Student: A phenylalanine juts from a helix at the centre of this site, on a Roadblock/LAMTOR2 domain-containing protein from Candidatus Lokiarchaeota.

The target is: MEQIKPYFQVSTEINAINLKIQRILDKYMLGVFIARKGGDILYSKQFQSENTININLMSNFISALSMFGEENIGDIKRIFVEGLNITMNIVSKHDLILTILFRPDMTTDFLDEEIHKGLDMFYEEFSAQIENCRTNQAIYQKFDDKMAILIHSYLVRINAL

The starting minibinder is: MDIRIKIYTDRFNPAALSVLVRALRELLRHLGGGDDDDDIDRIVERLERAAARGDGELVAEVR

A model of the two together, with the target as the first chain:
Amino acid sequence: MEQIKPYFQVSTEINAINLKIQRILDKYMLGVFIARKGGDILYSKQFQSENTININLMSNFISALSMFGEENIGDIKRIFVEGLNITMNIVSKHDLILTILFRPDMTTDFLDEEIHKGLDMFYEEFSAQIENCRTNQAIYQKFDDKMAILIHSYLVRINAL
Amino acid sequence: MDIRIKIYTDRFNPAALSVLVRALRELLRHLGGGDDDDDIDRIVERLERAAARGDGELVAEVR
């Protein structure tokens, strides 16, 4: 039987779980982006083949977020765009900005905690490269393994599996 | 269609917010595939006017 892995690899003996995760990602998740302040995207993962997010537009948006945050006391944490069925959660930490885009039907209060955890894990793994301003996305691509663990753990936590 | 955008900030520089809202406009037009461009443009204009007035919580809605 052919393995189904459009986003993350799992072994063949848990293919049913992999298919369920894939359906959830196809239905609810648009993308996850981790960038430096200034807009350089280090890591991205997109889950929608028909709604691929333009990385240059995302980079420009994150650059504007950085500038806004530096000139103002508060940070933007969430942008609801109900008419487009899109929610953005935004967390800034370690001079990084994580943006996750998803359908509102999936939103829970626990998501902010998982995003902070994910950003801490990313920084812990790549702090040397981040502090040396390395922007080649190939460096950060191996974060896919930890992102898959985070997504699985979150889906278990919210009883979606 | 109703589009609602809420931005939390304690205080803001109107020029910096205008840059952010315009970058957001371009991203939203891309995500909507062009079908909602007029509604998105209207909501962006309302956000910029609210920012110029110094409103603490920015909420805009288009019908």

How do they meet?

Tutor: The binder's first helix covers that residue, target F61, and its hydrophobic neighbours, while its first strand lies near the target's K77–E82 strand. All structures and outcomes here come from computation rather than measurement.

Student: If we introduce L24→Y and L31→Y, should we expect the binder to improve?

Tutor: No, expect a decline. Binder L24 rests against target F61 and I79, and binder L31 against target I53 and I86. The mutant has no reliable docked position. Tyrosines may be too bulky or polar here, though either could be responsible.

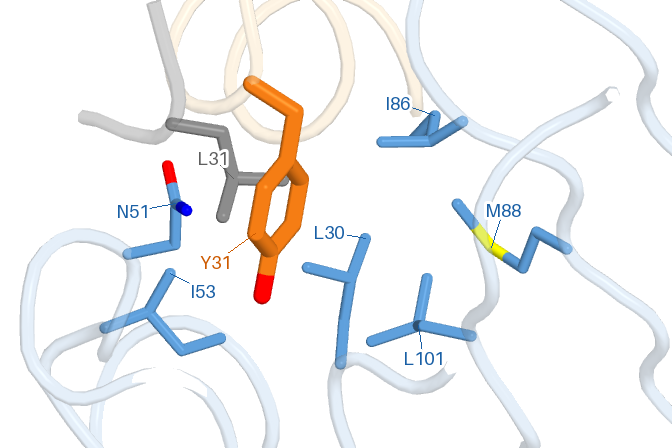
L31→Y near target I53, I86 and M88, with the old side chain gray, the new one orange and target residues blue. Dashes in these pictures mark polar contacts in a single prediction; the text counts only contacts that most of the models share.

Student: Is R11→S predicted to improve on the current lead, still the starting design?

Tutor: No, they are roughly equal. Both side chains only graze the target loop around N72 and I73, so there is probably little to lose.

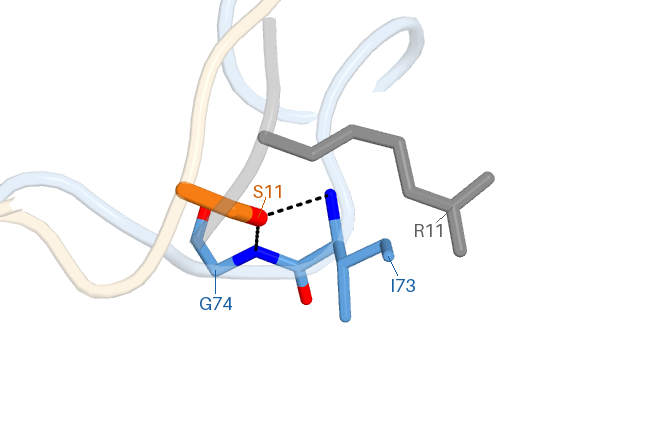
R11→S beside target I73 and G74.

Student: What would you expect from L27→D?

Tutor: Weaker binding, most likely. The leucine nestles among target M58, F61 and M88, and with aspartate no convincing complex emerges. Burying a charge among greasy side chains costs it its water, a likely explanation.

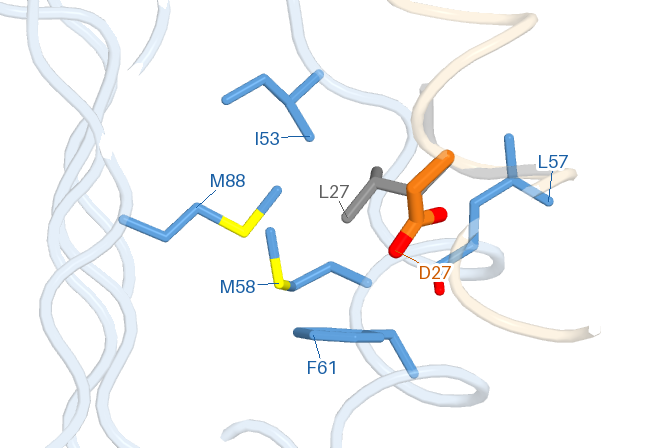
L27→D, laid onto the earlier pose, near target M58, F61 and M88.

Student: Does Y8→E with F12→Y make a better binder?

Tutor: Yes, it is predicted to, and it becomes the current lead. Binder Y8 hardly reaches the target, whereas E8 lies against target R78 and forms backbone hydrogen bonds with K77 and R78. Binder Y12 keeps a backbone bond to target N72 but loses the packing against F68. Better strand pairing may explain the gain, though neither mutation is isolated.

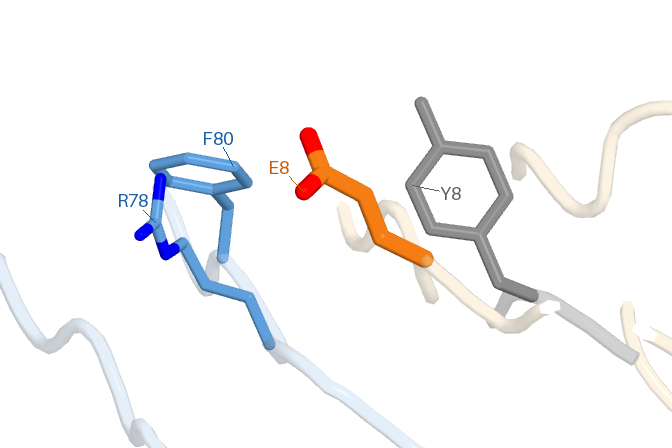
Y8→E beside target R78 and F80.

Student: Are K6→R and L27→K together likely to harm binding?

Tutor: Yes, the predicted harm is large, with no dependable pose. In the lead, binder K6 pairs its backbone with target F80, and binder L27 touches target L57, M58 and F61. The first swap is conservative, so I suspect the new charge in that hydrophobic patch.

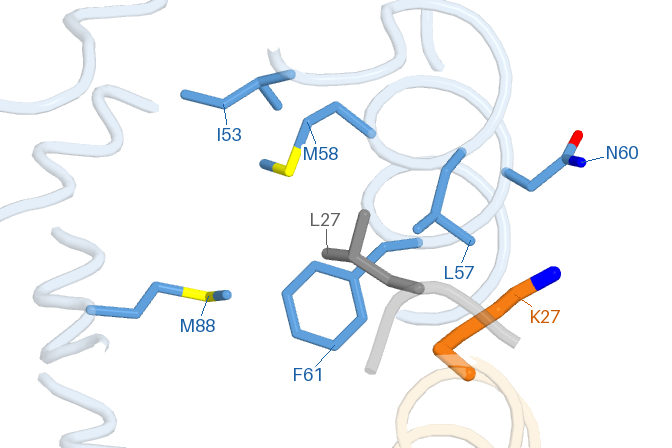
L27→K among target L57, M58 and F61.

Student: Do E8→Q and D36→S loosen the binder's hold?

Tutor: No, the modelled hold is about the same. Binder Q8 touches target K77 but loses the glutamate's backbone bonds, binder S36 only brushes target L84, and binder D10 loses a salt bridge to target K77. The contacts don't explain why this costs so little.

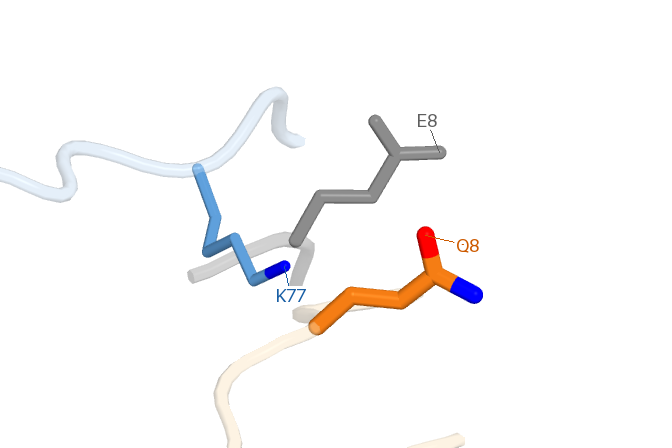
E8→Q near target K77, with the old binder laid onto the new pose.

Student: Should we expect N13→R to help?

Tutor: No, expect no meaningful change. The asparagine skims target E71 and N72. The arginine gains a hydrogen bond to N72 through backbone, while binder R11 slips off target I73, perhaps an even trade.

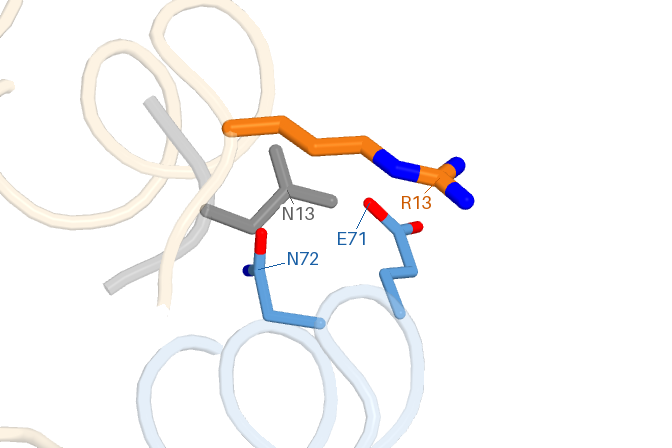
N13→R beside target E71 and N72.

Student: Is R11→K a predicted step up from the current lead?

Tutor: No, it comes out about level. Both long, positive side chains lean on target I73, so little changes.

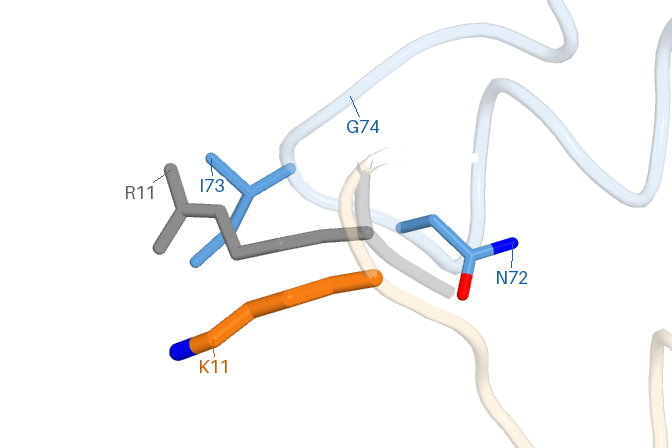
R11→K beside target N72, I73 and G74.

Student: What would you expect from E8→Q with L20→F?

Tutor: Probably weaker binding. Binder F20 keeps the leucine's contacts with target F61, A64 and L65 but trades I76 for F68. Binder Q8 scarcely touches the target, and binder R4, K6 and position 8 all lose their backbone pairing. Since E8→Q is tolerated alongside D36→S, the larger ring may be levering the strand away.

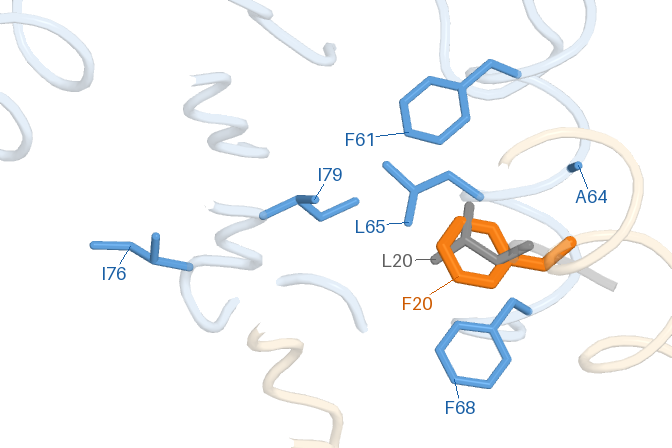
L20→F among target F61, A64, L65, F68 and I76.

Student: Is the I3→L mutant a better binder?

Tutor: Yes, by prediction, and it is now the current lead. The isoleucine barely reaches target E82 and G83; leucine settles against G83, and neighbouring binder R4 gains packing and a salt bridge with target E82. Moving the branch point away from the backbone may let this end of the strand sit closer.

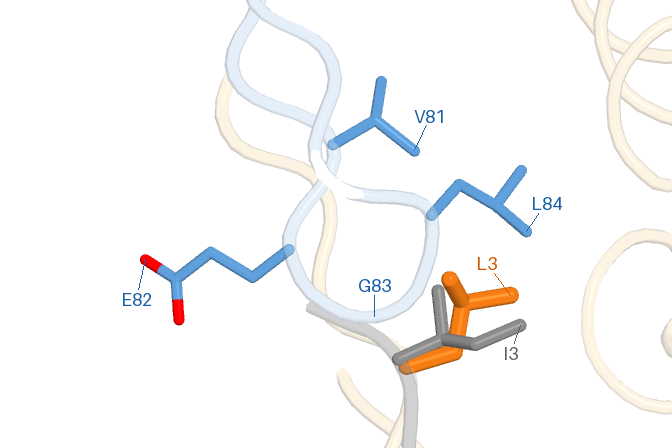
I3→L beside target E82 and G83.

Student: Is T9→Y likely to be harmful?

Tutor: Yes, severely so in the prediction. The threonine hydrogen-bonds to the backbone of target D75 and touches I76. Tyrosine gives up both for target F68, and binder E8 and L24 lose contact with target F80 and I79, respectively. Gains at binder L27 and H30 evidently don't compensate. This spot seems to suit a small hydrogen-bonding side chain.

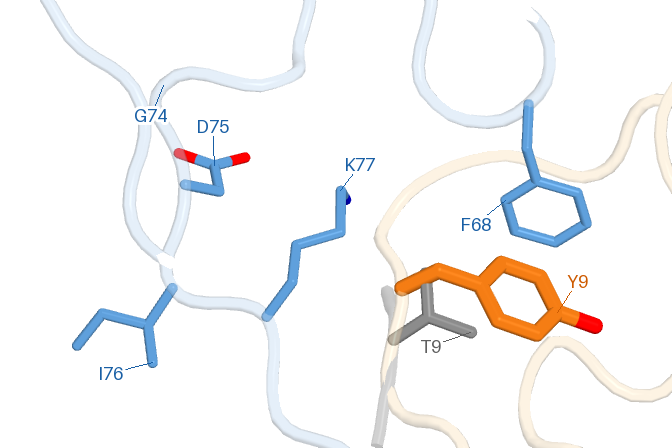
T9→Y near target F68, D75 and I76.

Student: Do E8→A and L27→E reduce the hold?

Tutor: Yes, the computed hold drops sharply. Binder A8 keeps its backbone bonds but loses the glutamate's salt bridge with target R78 and its packing on R78 and F80. Binder E27 retains only target L57, losing M58 and F61. Both may contribute, and a charge at 27 again accompanies a decline.

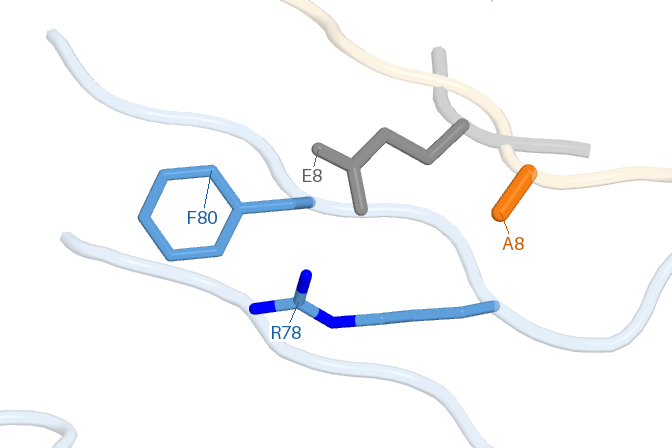
E8→A beside target R78 and F80.

Student: If we introduce R4→Y, should we expect improvement?

Tutor: No, expect a steep decline, with no trustworthy pose. The arginine engages target E82 through backbone pairing, packing and a salt bridge. Tyrosine cannot supply the positive charge, which may help anchor the strand.

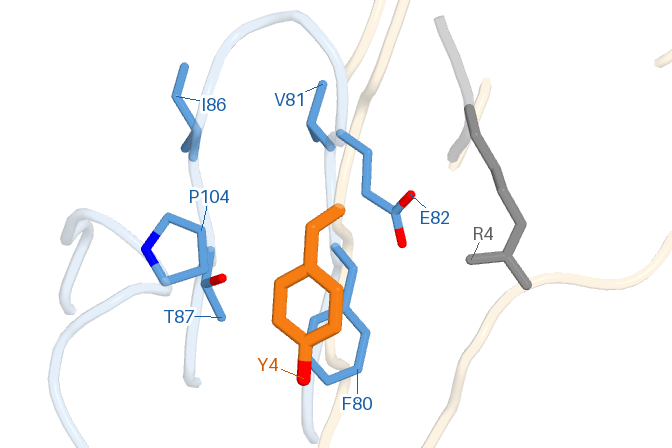
R4→Y, laid onto the earlier pose, near target F80, V81 and E82.

Student: Are L20→I, G32→S and D36→M together predicted to beat the current lead?

Tutor: Yes, and this mutant takes over. Binder I20 keeps target A64, L65 and I76 but releases F61 and F68. Binder S32 and M36 both press against target L84, which their predecessors only skim, and binder L31 gains contact with target I53. Covering that greasy L84 plausibly helps, but the credit cannot be divided.

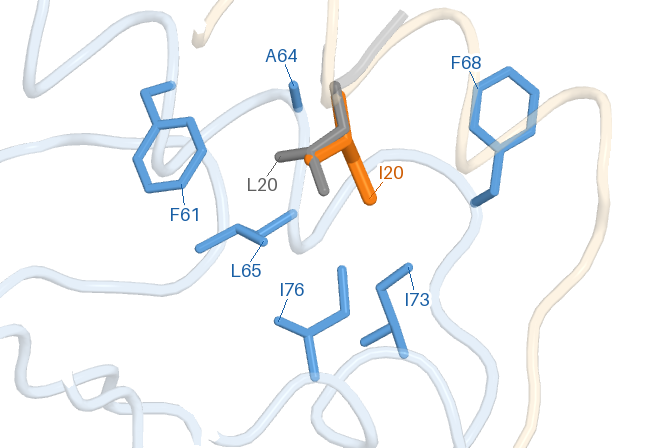
L20→I among target F61, A64, L65 and I76.

Student: What would you expect from L3→F, R11→L and V19→T?

Tutor: Weaker binding, probably. Binder F3 spreads from target G83 onto V81 and L84, while binder M36 loses L84, perhaps crowded out. Binder L11 adds target G74 to N72, and the more polar binder T19 keeps target M67 but loses A64. Any of the three could be at fault.

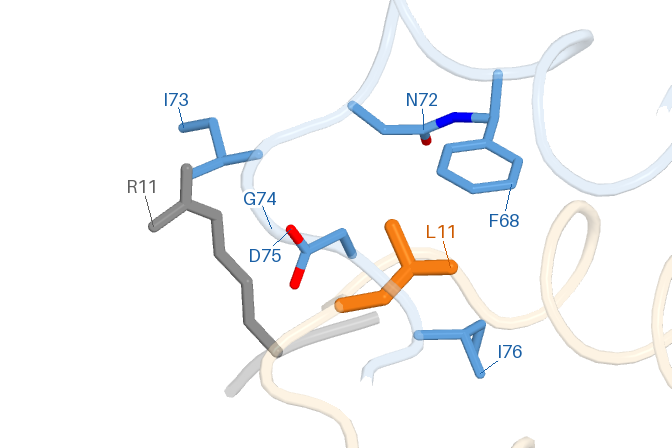
R11→L near target N72, I73 and G74.

Student: Does L3→V with L24→T make a better binder?

Tutor: No, it is predicted to be much poorer, with no credible docking. The leucines cover target G83 and target F61 and I79, respectively. Both replacements are shorter and branch close to the backbone, and threonine adds polarity, so either could spoil the fit.

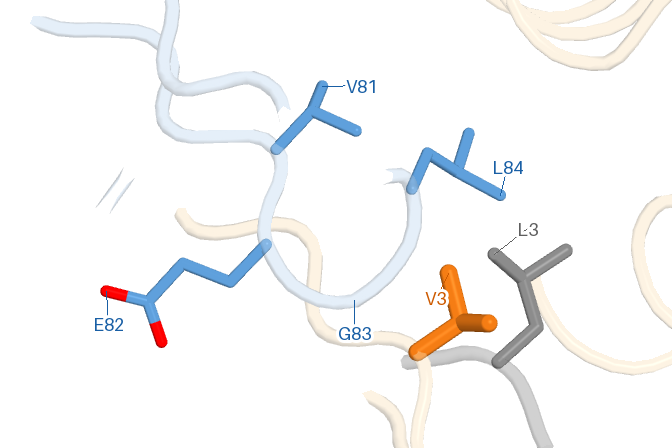
L3→V beside target E82 and G83.

Student: Which design is best overall?

Tutor: The one carrying I3→L, Y8→E, F12→Y, L20→I, G32→S and D36→M. It is predicted to bind far better than the start, with a confidently modelled interface.

Its sequence is: MDLRIKIETDRYNPAALSVIVRALRELLRHLSGGDMDDDIDRIVERLERAAARGDGELVAEVR

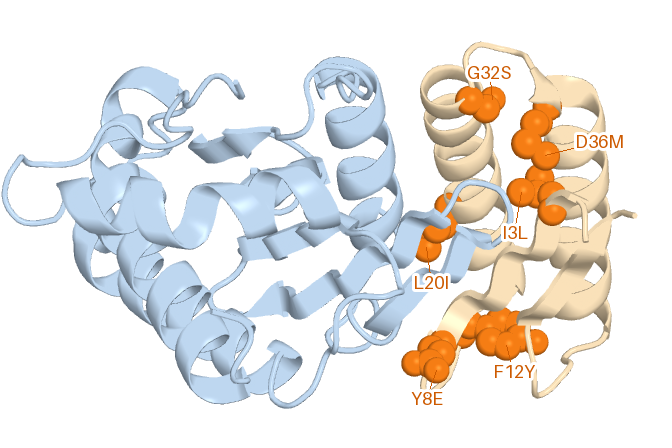
The final complex, with the target pale blue, the binder pale orange and side chains that differ from the start as orange spheres.

Student: So what does this target want from a binder?

Tutor: The predictions favor a strand paired along target D75–E82. On the binder, that means leucine at 3 against target G83, arginine at 4 facing target E82, and a small threonine at 9 bonding to target D75. Glutamate at 8 complements target R78, though glutamine can be tolerated.

They also favor aliphatic side chains at binder 20, 24, 27 and 31 over the target's hydrophobic face around F61, with binder S32 and M36 covering target L84. Binder loop positions 11 and 13 appear more forgiving.

Avoid charge at binder 27 and tyrosine at 4 or 9. Aromatic rings at 3, 20, 24 or 31 and threonine at 24 also look unfavorable, though that evidence comes only from combined mutations.